The starting design is a 77-residue minibinder that lies along a strand of its target, a kirola-like protein from Ipomoea. All structures and outcomes here are computed, with the effect of each change inferred from a predicted complex and never measured.

The target: MGLKGKLLRQIEISFHGDVFHEIYRDRPHHVPSMCPIVVGVEGQWGTVGSIIIWKFTHDGETKTASEVIESIDDEKKMMKFRVIGGDDVLEYYKSFIITYQVDTNSDGNFVSWSIEYEKLKEEIPEPLTYLELLLNITKDIDNHHAKLLNP

The starting design: MKVKVYDAEDKDYNYLIIDIDLDEGEELEAKLENNGKETLVKTKDFKLIYRGPPILSIQYDDKGKYRVSIITKKPKQ

Predicted structure:
């Protein structure tokens, strides 16, 4: 099998997609107050070319990921991040690109996460645990906002 | 094209796997539909639209071999 792949998972949230997009585009440094597994957010954000640094807990360890913001599409509520440094990821993957897109429609509010990757070696597993991390962050953000709606 | 469908598993996940081996000159066009929503058009442009608990995966090479997987997480023991 080849070294390239893409993972996709969609998850429903309880609040408008504009708010989800605003969090990631404009105020990602608020995420630690919503999501315990995100310990901190540093660097720059809000514009293409910014380098954002996520500090998070994974497998009981504090790890970092440095990501360049490759694209922002406010119409689609989409952002694309390329991992350029930090712990673990580039030890296993030649390229690792994370994208979200949020859709708000009459059926509800939906976040689609994708990871596009190229492995360094064939025996390296697909990055399923990294996708799970993104889903867990999304669930925590949603739980935070759901508590505000259901006092 | 040659297509093989089978299941697999590891410690954490269950997999439904579709291995696709294209003949020369063939292009893959596949659609996943869930709740009336679908898209995926071409081998070089993968757009997966899916609503549901499973993870969708596609893995590929430059020789016309593709693996599409539907992956579900096992309950924790």
């Amino acid at each position: 099998m080849g070294l390239k792949g893409k993972l996709l998972r969609q998850i429903e949230i309880s609040f408008h997609g504009d708010v989800f997009h605003e969090i990631y585009r404009d105020r990602p440094h608020h995420v630690p107050s919503m999501c315990p597994i995100v310990v901190g957010v540093e660097g720059q954000w809000g514009t293409v070319g910014s380098i954002i640094i996520w500090k998070f807990t994974h497998d009981g360890e504090t790890k970092t990921a440095s990501e360049v913001i490759e694209s922002i599409d406010d119409e689609k509520k989409m952002m694309k991040f390329r991992v350029i440094g930090g712990d673990d990821v580039l030890e296993y993957y030649k390229s690792f690109i994370i994208t979200y897109q949020v859709d708000t429609n009459s059926d509800g509010n939906f976040v689609s996460w994708s990871i596009e990757y190229e492995k360094l070696k064939e025996e390296i597993p697909e990055p399923l645990t990294y996708l799970e991390l993104l889903l867990n962050i999304t669930k925590d953000i949603d739980n935070h906002h759901a508590k505000l709606l259901n006092p | 094209m040659k297509v093989k469908v089978y299941d697999a598993e590891d410690k954490d996940y269950n997999y439904l796997i579709i291995d696709i081996d294209l003949d020369e000159g063939e292009e893959l066009e596949a659609k996943l539909e869930n709740n009336g929503k679908e898209t995926l058009v071409k081998t070089k442009d993968f757009k997966l639209i899916y609503r549901g608990p499973p993870i969708l995966s596609i893995q590929y090479d430059d020789k016309g071999k593709y693996r599409v997987s539907i992956i579900t997480k096992k309950p924790k023991q």

The binder's Leu56, Ile58 and Tyr60 pair backbone to backbone with the target's Leu8, Lys6 and Lys4. Binder Tyr13, Ile55 and Ile71 gather around Leu128 on a target helix, where Glu132 forms a salt bridge with binder Lys73.

Does aspartate in place of the binder's Leu56 undermine what this design already does well? Yes, the prediction is far worse. Leucine belongs to the paired strand, bonded to target Leu8, and with aspartate the binder cannot be placed reliably at all. A charged residue that forms strands poorly probably unsettles that pairing. Leucine stays.

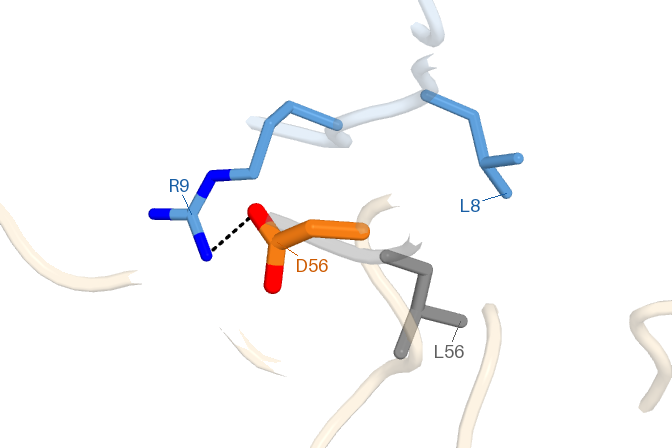
Aspartate in place of Leu56 near target Leu8 and Arg9, with the old side chain gray, the new one orange and target residues blue. Only one of the repeated predictions is pictured each time, with dashes for its possible hydrogen bonds; the text goes by what most predictions agree on, which may be fewer bonds.

Will the target be bound less tightly with proline in place of binder Asp7 and glutamate in place of Pro75? No, more tightly, by prediction, and this becomes the running best. Neither strand position 7 nor loop position 75 holds a lasting contact with the target before or after, so contacts do not explain the gain, and this step cannot divide the credit.

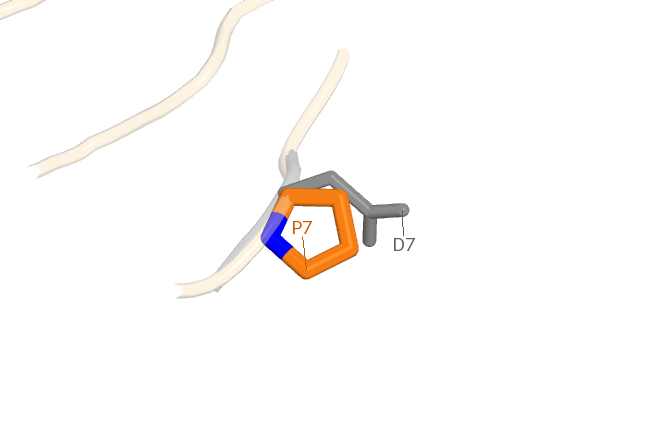
Proline in place of Asp7, with no target residue near enough to draw.

True or false: phenylalanine in place of binder Tyr15 would boost affinity. False; predicted affinity stays about level. This strand residue goes from grazing target Leu128 to resting against it. Dropping the hydroxyl suits a nonpolar neighbor, but apparently adds little, and tyrosine remains.

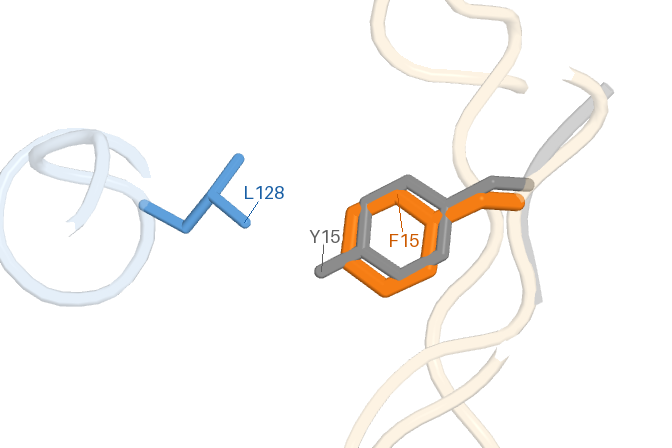
Phenylalanine in place of Tyr15 beside target Leu128.

Do glutamate in place of Pro53 and phenylalanine in place of Tyr66 undermine the running best? Yes, severely, in the prediction. Beforehand, the loop backbone at Pro53 hydrogen-bonds to target Arg9, and strand residue Tyr66 brushes target Met1. Afterward no dependable arrangement emerges. The loop may need proline's stiffness, though either substitution could be responsible here. Both are dropped.

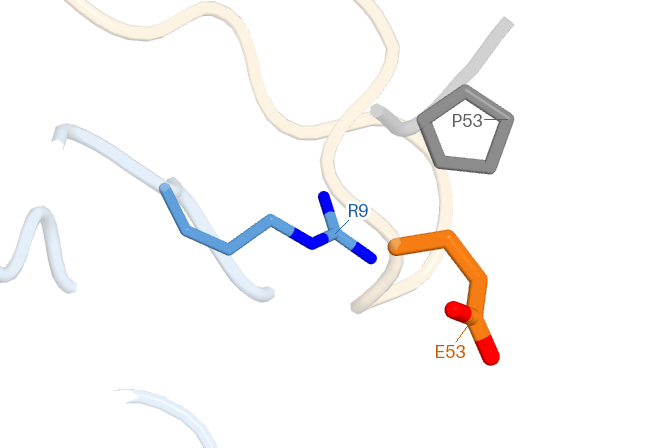
Glutamate in place of Pro53 near target Arg9, with the variant overlaid on the earlier pose.

Will the target be held less tightly with tyrosine in place of binder Leu32? No, about equally tightly, as modelled. Leucine makes no consistent contact from this strand, whereas the larger ring reaches target Leu8. The added contact brings no clear advantage, so leucine stays.

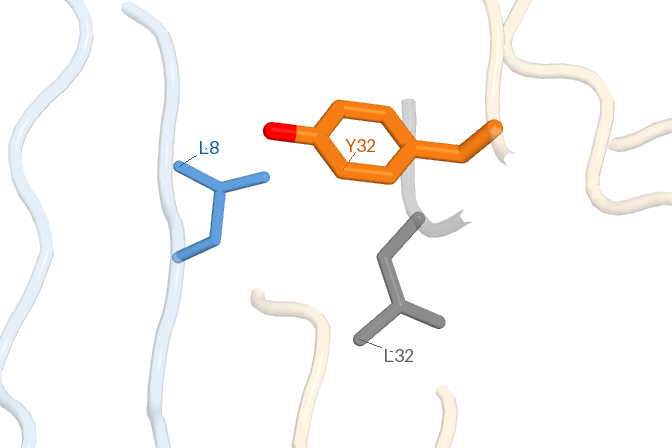
Tyrosine in place of Leu32 near target Leu8, with the old binder overlaid on the new pose.

True or false: proline back in place of binder Glu75 would boost affinity. False; predicted affinity goes down. Neither residue engages the target steadily, leaving the cause unclear. The reversal does show that glutamate matters in this loop when Pro7 is present, and it is retained.

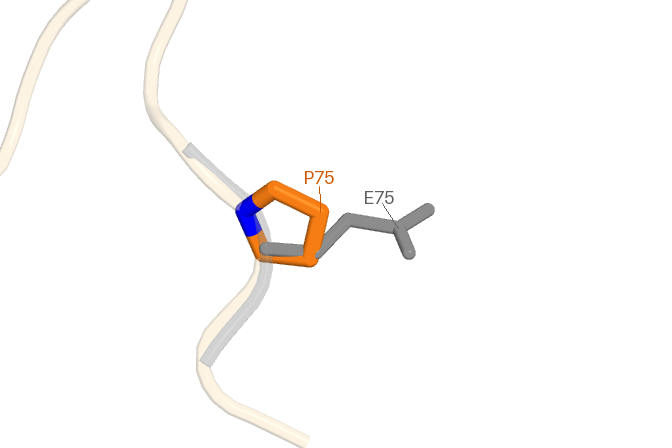
Proline in place of Glu75, with no target residue within drawing range.

Does arginine in place of Lys73 undermine what the running best does well? No, it builds on it, with a large predicted gain, and is carried forward. This strand position keeps its salt bridge to target Glu132 but no longer nestles against it. Elsewhere, binder Leu32 now meets target Leu8 and Arg9, and binder Asn35 hydrogen-bonds to target Asp107, while binder Ile55 and Ile58 give up packing against target Leu7 and Lys6. Arginine's longer reach may let the binder settle differently while preserving the charge pair.

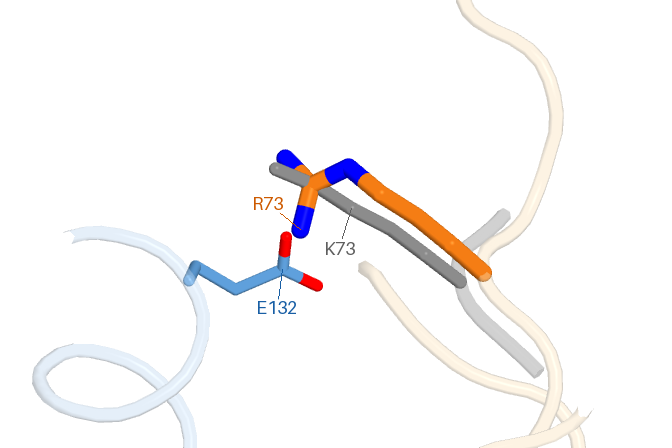
Arginine in place of Lys73 beside target Glu132.

Will the target be bound less tightly with leucine in place of binder Ile58? Yes, less tightly, by prediction. The backbone bond to target Lys6 survives, and binder Asn34 picks up target Gln10, but binder Leu32 loses target Arg9, and binder Asn35 loses target Asp107 and Phe110. Isoleucine, branched close to the backbone, favors strands and may keep the interface aligned. It stays.

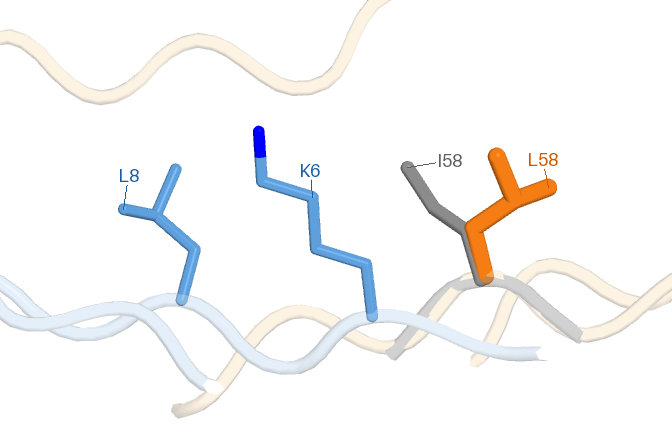
Leucine in place of Ile58 near target Lys6 and Leu8.

True or false: glutamine in place of binder Asn35 would raise affinity. False; computed affinity falls sharply. From its loop, asparagine hydrogen-bonds to target Asn105 and Asp107 and leans on Phe110, whereas glutamine only skims target Gln10. The amide is the same, but an extra carbon probably carries it past its partners. Asparagine is kept.

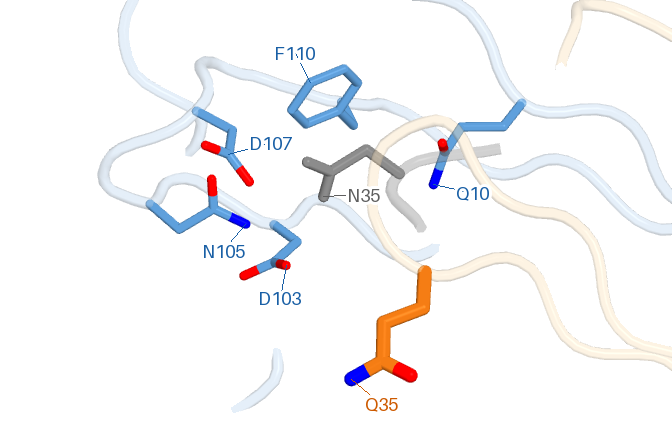
Glutamine in place of Asn35, with target Gln10, Asn105, Asp107 and Phe110.

Do histidine in place of Ser57 and leucine in place of Ile58 undermine the running best? Yes, the predicted loss is large, and neither is kept. Serine hydrogen-bonds to target Glu126; histidine instead presses against target Leu7 and Glu126 and bonds to Tyr117. Position 58 keeps its backbone pairing, but binder Leu32 and Asn35 lose the same contacts as with Leu58 alone. This step fares worse than that one, suggesting that histidine's bulk adds a cost despite its new contacts.

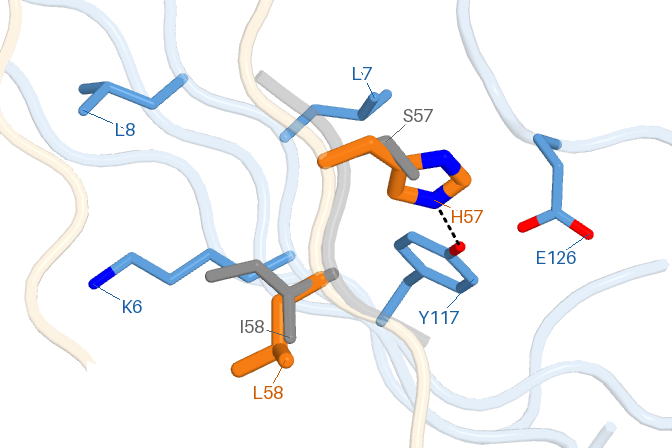
Histidine in place of Ser57 and leucine in place of Ile58, with target Lys6, Leu7, Leu8, Tyr117 and Glu126.

Will the target be held less tightly with only glutamate in place of binder Pro53? Yes, far less tightly, as modelled. Proline by now makes just glancing contact with target Arg9, yet with glutamate the binder again finds no convincing position. This substitution is thus damaging by itself, perhaps because it loosens the loop leading into the paired strand. Proline stays.

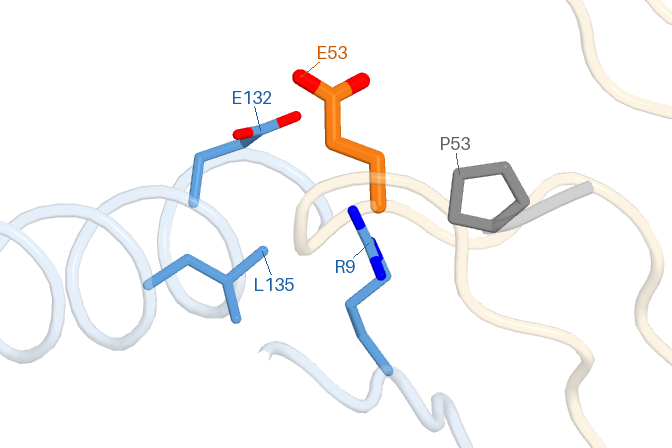
Glutamate in place of Pro53, overlaid on the earlier pose, with target Arg9, Glu132 and Leu135.

True or false: asparagine in place of binder Asp19 would boost affinity. False; expected affinity is about unchanged. Neither residue holds onto the target from this strand, and the charge appears dispensable. The running best stands.

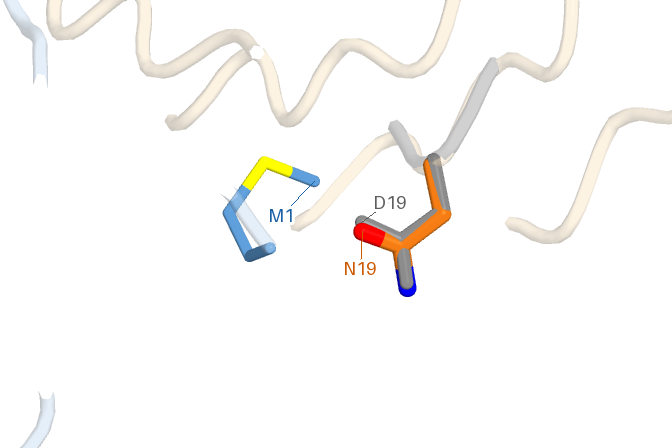
Asparagine in place of Asp19, with target Met1.

Does histidine in place of Asn35 undermine the running best? Yes, predicted binding is far weaker. The links to target Asn105, Asp107 and Phe110 vanish with nothing steady replacing them, and neighboring binder Gly36 loses its backbone bond to target Gln10. As with glutamine, a larger polar group seems not to fit, so asparagine remains.

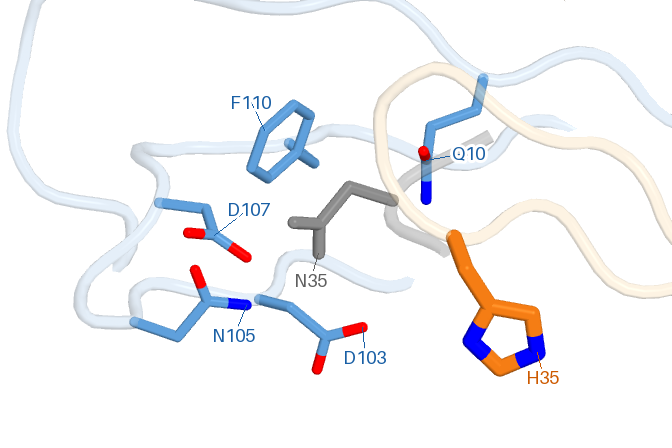
Histidine in place of Asn35, with target Gln10, Asn105, Asp107 and Phe110.

Will the target be bound less tightly with aspartate in place of binder Pro53 and lysine in place of Arg67? Yes, much less tightly, by prediction. Aspartate turns a faint contact with target Arg9 into a salt bridge, and lysine preserves its strand's contact with target Met1. However, binder Leu32 leaves target Leu8 and Arg9, and binder Asn35 loses target Asp107. Removing proline is the likelier cause, given the glutamate result, though this step does not isolate it. Both are discarded.

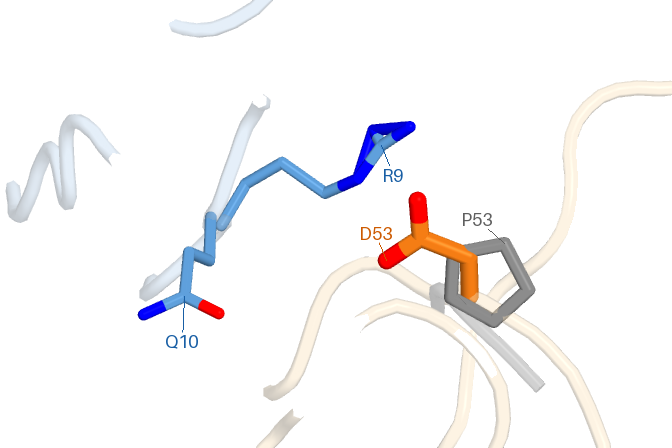
Aspartate in place of Pro53 near target Arg9 and Gln10.

True or false: tyrosines in place of binder Leu32 and Leu56 would boost affinity. False; modelled affinity drops. Position 32 keeps target Leu8 but loses Arg9, while position 56 keeps its backbone bond to Leu8 but no longer packs there. Since Tyr32 was tolerated earlier, suspicion falls on Tyr56 or on crowding between the rings, although the design has since changed. Both leucines stay.

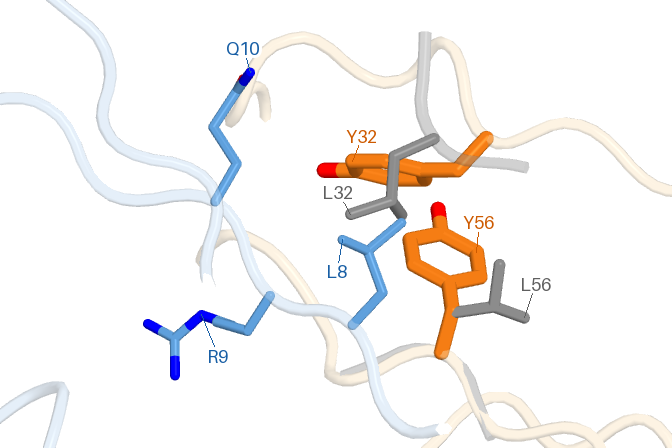
Tyrosines in place of Leu32 and Leu56, with target Leu8, Arg9 and Gln10.

Does isoleucine in place of Asp19 undermine the running best? Yes, heavily, in the prediction, and it is set aside. Position 19 has no stable target contact either way, yet binder Leu32 loses target Arg9, and binder Asn35 loses target Asp107 and Phe110. Because asparagine was tolerated, polarity or shape may matter indirectly here; no direct contact explains the loss.

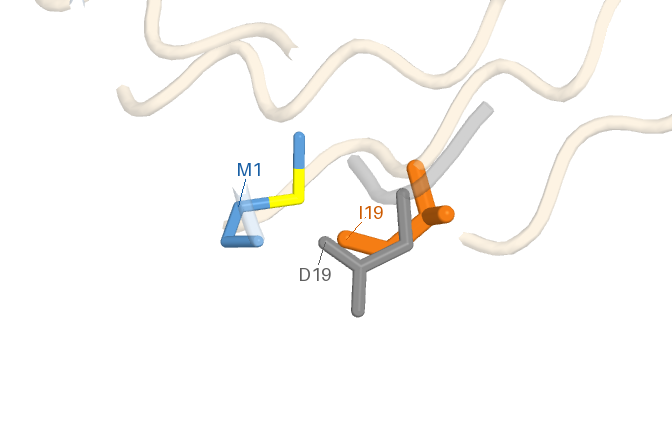
Isoleucine in place of Asp19, with target Met1.

Will the target be held less tightly with alanine in place of binder Pro54? No, it is predicted to be held more tightly, and alanine is kept. Both residues only graze target Leu8 and Arg9, so contacts do not account for the gain. Alanine may let the loop enter the paired strand with less strain.

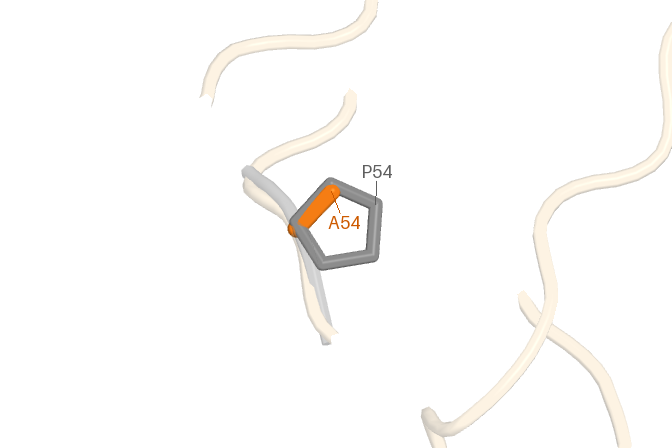
Alanine in place of Pro54, with no target residue close enough to show.

The best design overall carries Pro7, Ala54, Arg73 and Glu75. It has a confidently modelled interface and is predicted to bind far better than the start.

Its sequence: MKVKVYPAEDKDYNYLIIDIDLDEGEELEAKLENNGKETLVKTKDFKLIYRGPAILSIQYDDKGKYRVSIITRKEKQ

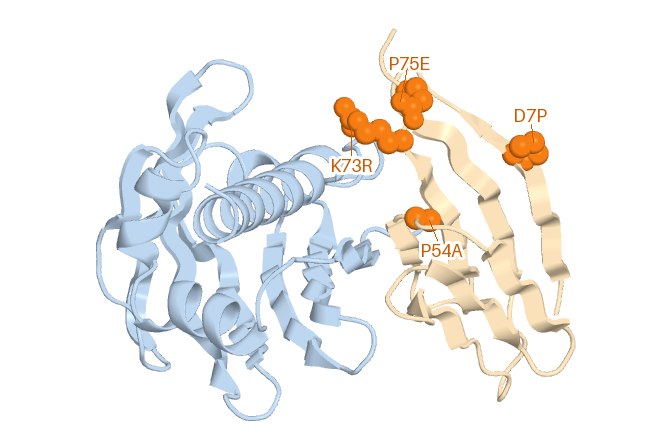
The final complex, with the target pale blue, the binder pale orange and side chains that differ from the start as orange spheres.

What, then, does this target want? The predictions favor a binder strand, here Leu56, Ile58 and Tyr60, paired with target Leu8, Lys6 and Lys4, with binder Leu32 and Leu56 covering Leu8 and a small polar Ser57 facing target Glu126. On the helix, they favor aromatic and aliphatic side chains, binder Tyr13, Ile55 and Ile71, around target Leu128, and arginine over lysine at binder position 73 opposite target Glu132. The compact amide of binder Asn35 suits target Asn105, Asp107 and Phe110. Positions with little or no contact matter too, with proline preferred at binder position 53, alanine at 54, glutamate at 75 and a small polar residue at 19.

The predictions argue against aspartate at binder position 56, leucine at 58, isoleucine at 19, larger polar residues at 35 and acidic ones at 53, and less certainly against bulky rings at 56 and 57. They also disfavor gaining a local contact at the expense of those made by binder Leu32 and Asn35.